Scientist: The target is an acyl carrier protein from Bradyrhizobium, possibly just one domain of it: MTTTRDRVEQYVLDYFHRQWPSATDGTSLADDLGLDAYDIYDIGRHLRGWRGASYTPSEFAACAKVKDIVTLIFQKVHVAEG

The starting antibody Fv, numbered sequentially along each chain, is: VH: EVQLVQSGAEVKKPGASVKVSCKASGYDITKYRMYWVRQAPGQGLEWIGEIFLFLNRINFNEKFKSRATLTVDTSTSTAYLELSSLRSEDTAVYYCARGPRLNYWGQGTLVTVSS VL: DIQMTQSPSSLSASVGDRVTITCKASQNIINLLAWFQQKPGKAPKGLIYSTSNLESGVPSRFSGSGSGTDFTLTISSLQPEDFATYYCQQKARYSLTFGQGTKVEIK

Co-folded model of the target and the binder:
């Protein structure tokens, strides 16, 4: 039922829902939430280390939507578990 | 439609203070950063600071930190820059601009500081 | 503080020319580099964010590239409306800085 990607998505959305309860994976970080690149870096720091995954601020700087963060973390979790 | 409308031009003497207003419409002023940027005549752009109420953050260019105050009146959707201890080199056009990427700018407010 | 140095300070070009403006950061700024256009008497207008992403409505003749500390704005075929001053801009958590500007004038 629940895939690893589904669990990563919920983990990311739980974080965003603290401030933006209507956020979805399609939500734009800049245009919908008003976030700049350093806000996105900060979010990445708070989301770090899920299941041993690691990533850098530059990887988050490429994210435009919530789903891009999900994809980034999922890719790192997948590699760490593999 | 997002609009930022600034207060009119000011003429001040050295040592005085100025308070520039920036009335926002078309969005919730608390949910986006407001940047303040100035441009002296014939010169480039200079960041003064920013205010982001949603995350309760205010940051300043160190050059202005001791003299600049940024506030927002949410009831009127208006941001303010106050700059104290004015000098002739503070003569500039002062802009407000909305984040995250400075996509929307006010029309500018000329502040002239002369004796 | 992160300093942004643009080259050249000004240039003269003809309609149809390829124009290249460079911006050098004093420290690594990741890809957090934007480009702005400003015409006399007007507020700046965003062109490019995060090094290479065009803002909505910006013509495809504008492009951006760069790595680490060195960034480039290119106008592939200069048009009459492109005569303006161009600024690069970086944003760190606690600071935002602009380059000194590059004025593009008609030859």

Where is the site?

Colleague: It spans helices and loops, with an acidic stretch from D31 to D42, flanked by Q19 and W20 and by P57, S58 and A61. Antibody residues are marked heavy or light; the others are the target's. Every structure and verdict here comes from computation, not from measured affinity.

Scientist: The first round is light R93I. Gain, loss or neutral for binding?

Colleague: Predicted neutral, so the parent, our best design so far, stays. Arginine and isoleucine both only graze Y38 from CDR-L3.

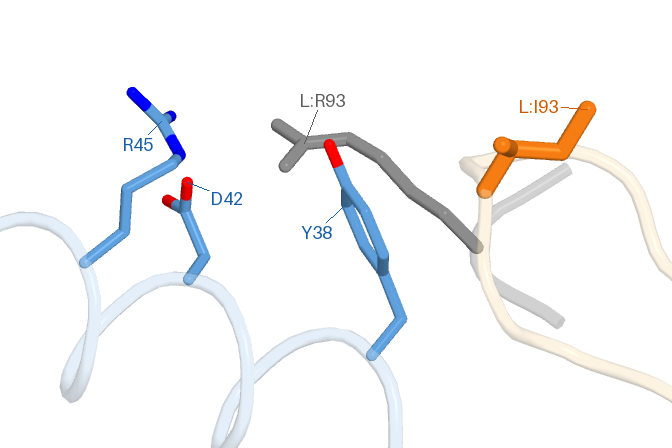
Light R93I near Y38, D42 and R45, with the old side chain gray, the new one orange and target residues blue. These views use one predicted model apiece and draw its polar contacts as dashes; the discussion ignores those that don't recur across predictions.

Scientist: Is heavy F52N with heavy P100T bad news?

Colleague: Yes, predicted binding weakens. Heavy F52 in CDR-H2 skims G34 and D39, while heavy P100 in CDR-H3 rests against A30, G34, L35 and D36. The variant has no reliable pose, and either mutation could be responsible.

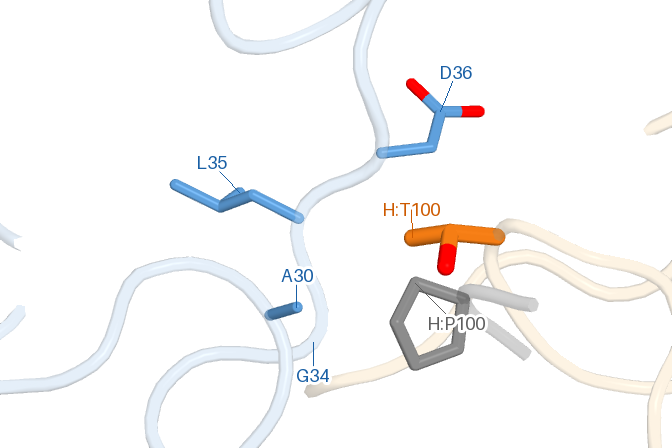
Heavy P100T beside A30, G34, L35 and D36.

Scientist: Does heavy R33L improve on the parent?

Colleague: No, it's a large predicted step backward. This CDR-H1 arginine forms salt bridges with D36 and D39. Leucine cannot pair with those charges, which probably explains why no convincing pose emerges.

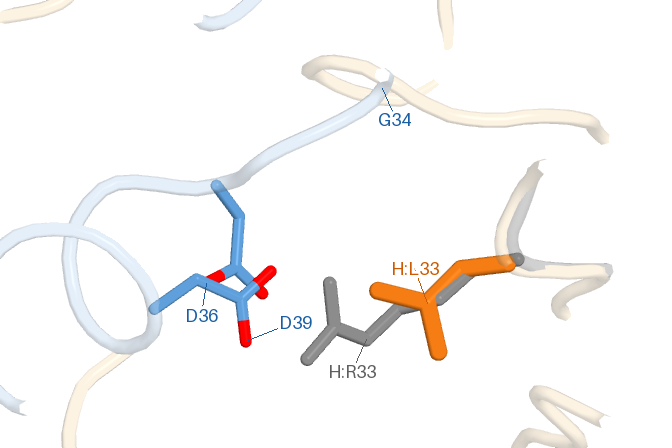
Heavy R33L laid onto the parent's pose, near G34, D36 and D39.

Scientist: How would you label light L32Y?

Colleague: A predicted loss. The CDR-L1 leucine packs against A37. Tyrosine's hydroxyl may suit that spot poorly, but without a dependable pose the cause is unclear.

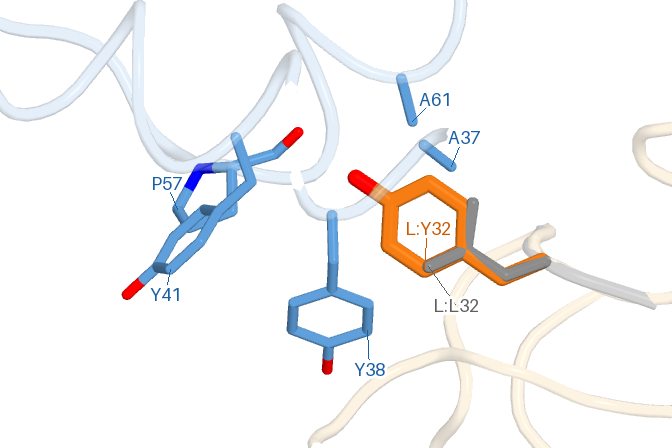
Light L32Y laid onto the parent's pose, near A37, Y38 and Y41.

Scientist: Does heavy F52L with heavy P100F hurt?

Colleague: Yes, badly, in the prediction, and the pose is uncertain. Phenylalanine may crowd the G34 loop where proline fits, though heavy F52L could also contribute.

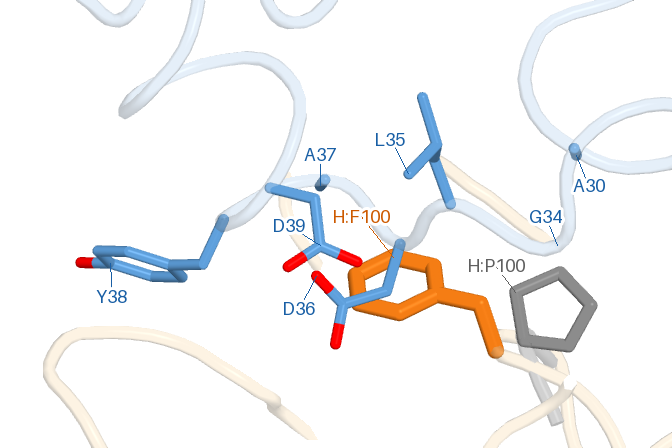
Heavy P100F laid onto the parent's pose, near G34, L35 and D36.

Scientist: Is heavy F54K an improvement?

Colleague: Yes, a predicted improvement, and the new parent. The CDR-H2 phenylalanine packs against Q19 and W20. Lysine keeps the W20 contact and hydrogen-bonds to the Q19 backbone, so a long chain with a polar tip seems to suit this edge. Heavy L55 also reaches Q19, and light I30 reaches Y41.

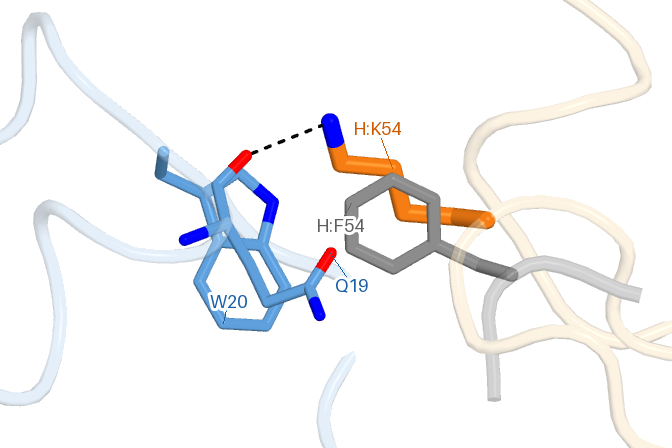
Heavy F54K beside Q19 and W20.

Scientist: Heavy P100T with light K91R: gain, loss or neutral?

Colleague: A large predicted loss, with no trustworthy pose. The parent has the proline's loop packing and a salt bridge from light K91, in CDR-L3, to D36. Arginine keeps the charge, so shape may matter at either position.

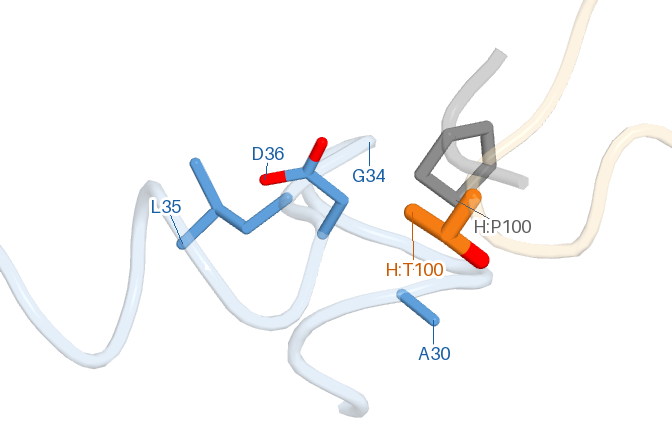
Heavy P100T near A30, G34, L35 and D36.

Scientist: Is heavy Y32I with light L32V bad news?

Colleague: Neither good nor bad, as modelled, so the parent stays. The heavy isoleucine keeps G34 but loses tyrosine's hydrogen bond to the D31 backbone. The light valine keeps A37 but loses Y38 and Y41. New Y38 contacts from light I30 and light R93 may compensate.

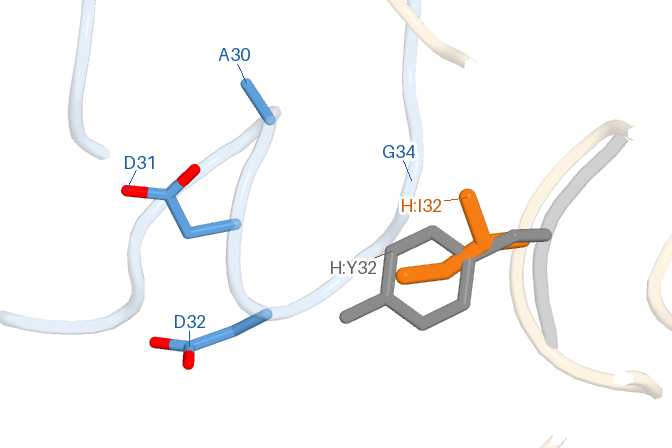
Heavy Y32I near D31, D32 and G34.

Scientist: Does heavy L55V beat the parent?

Colleague: No, predicted binding slips. In CDR-H2, leucine touches both Q19 and W20, but the shorter valine touches only W20, so reach probably matters. Heavy E50 also ends up near the like-charged D36.

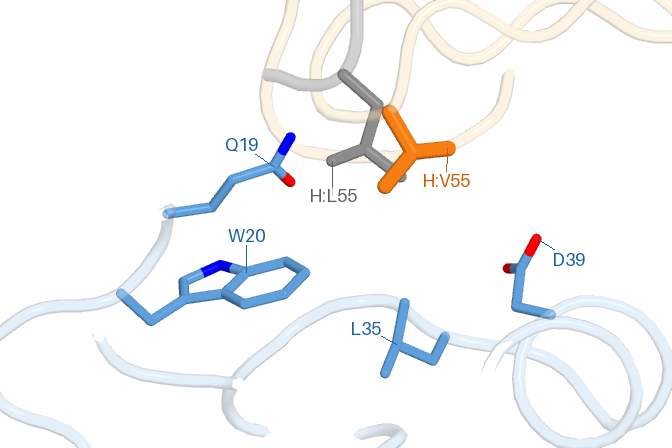
Heavy L55V near Q19 and W20.

Scientist: What label does heavy Y32S with light L32H get?

Colleague: A predicted loss. Serine gives up the tyrosine's hold on D31 and G34. Histidine keeps A37 and hydrogen-bonds to the A61 backbone, but loses Y38 and Y41. Reduced packing on either side could explain it.

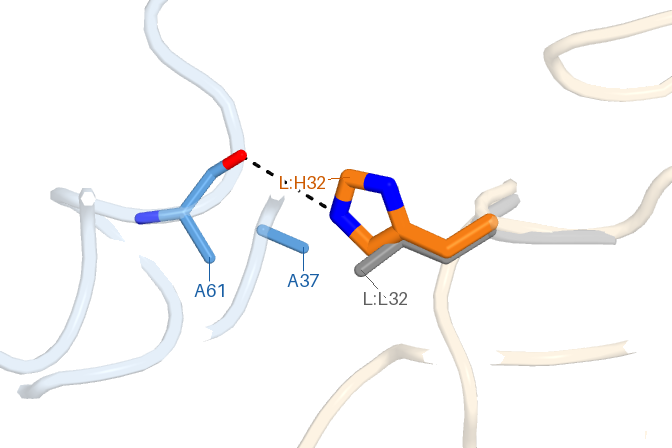
Light L32H near A37 and A61, with the old binder laid onto the new pose.

Scientist: Is heavy F52W with heavy L55R bad news?

Colleague: No, it's good news for predicted binding, and both carry forward. Tryptophan packs against G34 and L35, where phenylalanine only brushes the loop. Arginine keeps leucine's contacts with Q19 and W20. The broader ring and added positive charge plausibly suit this acidic site, but their shares are unknown.

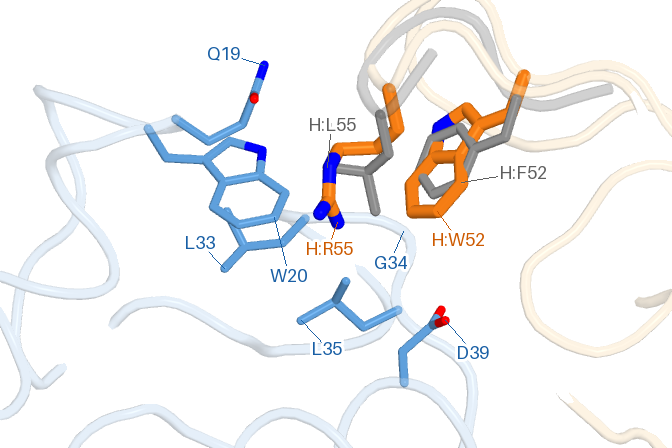
Heavy L55R and heavy F52W near Q19, W20, G34 and L35.

Scientist: Is heavy W52F with light S50V an improvement?

Colleague: No, a predicted step backward. Valine in CDR-L2 packs against A61 and A62, where serine makes little contact. But phenylalanine loosens the fit on G34 and L35, and heavy R55 trades W20 for a D39 salt bridge. That fits a preference for tryptophan without isolating it.

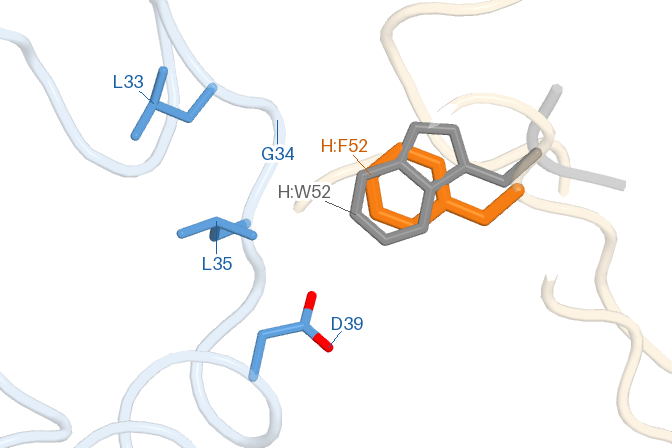
Heavy W52F near L33, G34, L35 and D39.

Scientist: Gain, loss or neutral for heavy R33P with heavy P100S?

Colleague: A large predicted loss. Serine loses A30 but otherwise stays on the loop, hydrogen-bonding to the L35 backbone. The new proline forfeits the salt bridges to D36 and D39, a likely cause given heavy R33L.

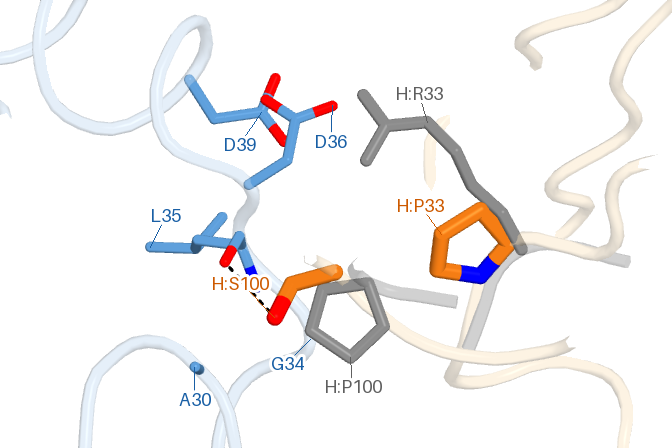
Heavy P100S and heavy R33P near A30, G34, L35, D36 and D39.

Scientist: Does light N31M with light L32F harm binding?

Colleague: No, it's predicted to help, and this becomes the parent. Asparagine hardly reaches S58 and A61, whereas methionine lies against P57 and A61. Phenylalanine adds Y41 to leucine's A37 and Y38. Both plausibly cover more nonpolar surface, and this ring lacks the hydroxyl of light L32Y.

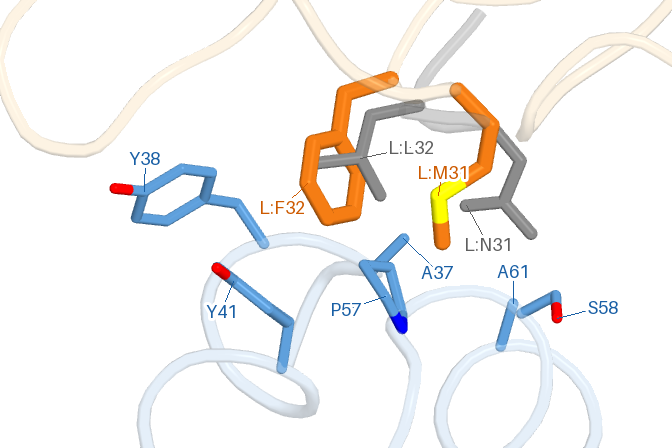
Light L32F and light N31M near A37, Y38, Y41, P57 and A61.

Scientist: Does heavy Y35P with heavy R55Q improve things?

Colleague: No, predicted binding falls sharply. Proline loses tyrosine's faint D36 contact and may distort the strand ending CDR-H1. Glutamine hydrogen-bonds to Q19 but gives up arginine's packing there and on W20. Heavy K54 also loses some of its hold on Q19. Either mutation could be to blame.

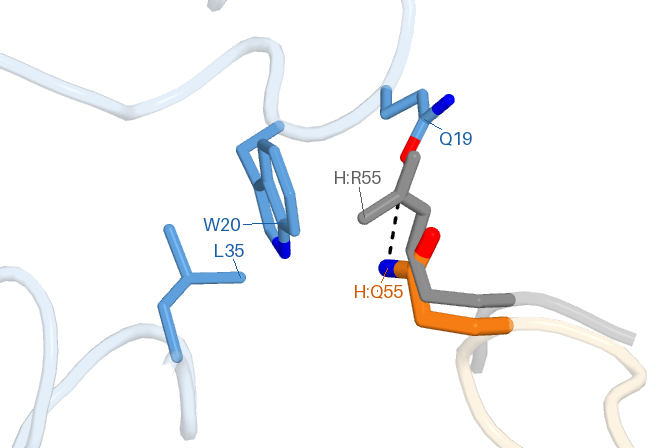
Heavy R55Q near Q19, W20 and L35.

Scientist: Which label fits heavy R57N?

Colleague: Predicted neutral, so it isn't kept. This CDR-H2 arginine bridges D39 and D42 in the starting design, but only grazes D39 in the parent. Asparagine makes no lasting contact, and little seems lost.

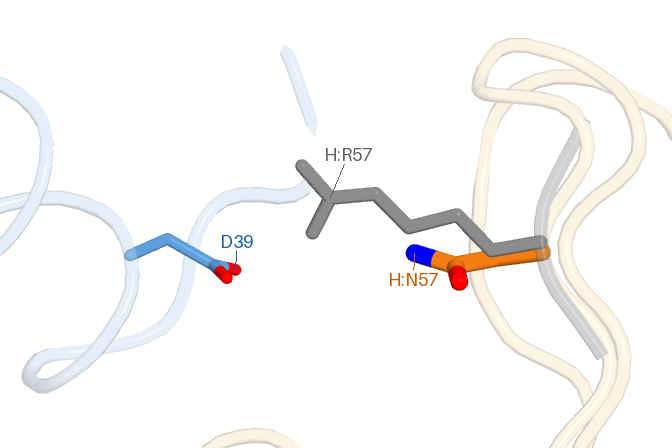
Heavy R57N near D39.

Scientist: Is light F32L with light A92G bad news?

Colleague: Yes, weaker binding is expected. Leucine keeps A37 and Y38 but drops Y41, and glycine in CDR-L3 lacks the methyl that packs against Y38. Light M31 loses P57 too. Thinner hydrophobic coverage is the likely reason.

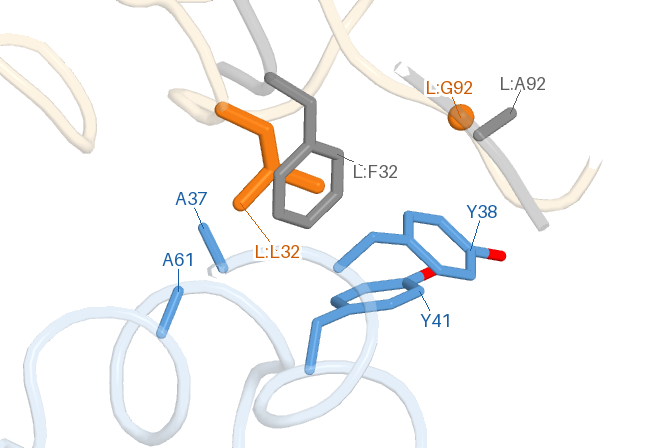
Light F32L and light A92G near A37, Y38, Y41 and A61.

Scientist: Is light I30Y with light A92D an improvement?

Colleague: No, it's predicted to be on par, so the parent stays. Tyrosine in CDR-L1 keeps isoleucine's P57 contact but loses Y41, while aspartate touches Y38 as alanine does.

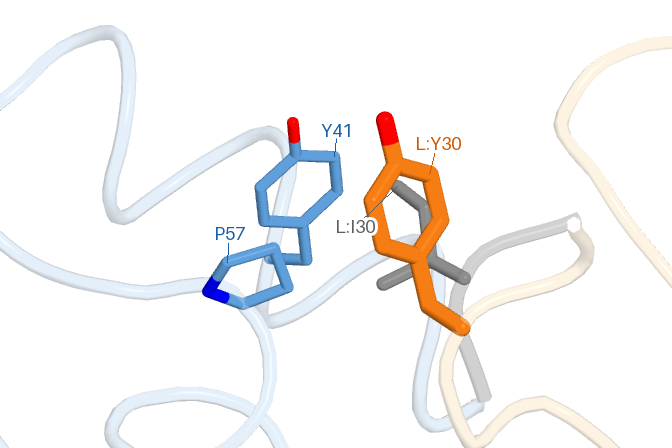
Light I30Y near Y41 and P57.

Scientist: Which design is best overall?

Colleague: The one carrying heavy F52W, heavy F54K, heavy L55R, light N31M and light L32F. It has a confidently modelled interface and is predicted to bind far better than the start: VH: EVQLVQSGAEVKKPGASVKVSCKASGYDITKYRMYWVRQAPGQGLEWIGEIWLKRNRINFNEKFKSRATLTVDTSTSTAYLELSSLRSEDTAVYYCARGPRLNYWGQGTLVTVSS VL: DIQMTQSPSSLSASVGDRVTITCKASQNIIMFLAWFQQKPGKAPKGLIYSTSNLESGVPSRFSGSGSGTDFTLTISSLQPEDFATYYCQQKARYSLTFGQGTKVEIK

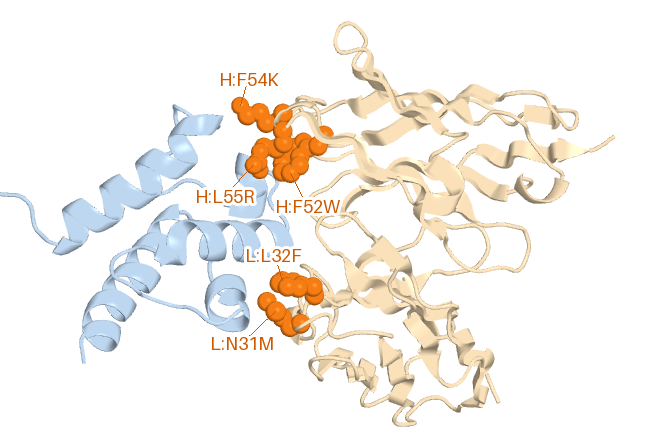
The final complex, with the target pale blue, the binder pale orange and side chains that differ from the start as orange spheres.

Scientist: So what does this target want from a binder?

Colleague: The predictions favor positive charge at the acidic center, with heavy R33 pairing with D36 and D39, and light K91 with D36. Around the G34 loop they favor close packing from heavy Y32, heavy W52 and heavy P100. At Q19 and W20, they favor long, basic side chains, heavy K54 and heavy R55. Across A37, Y38, Y41, P57 and A61, they favor nonpolar ones such as light M31 and light F32, helped by light I30 and light A92.

They argue against removing heavy R33, shortening the side chain at heavy 55, or putting tyrosine at light 32. Every variant replacing heavy P100 also fares worse, though each carries a second mutation. Heavy 57 and light 93 look more forgiving.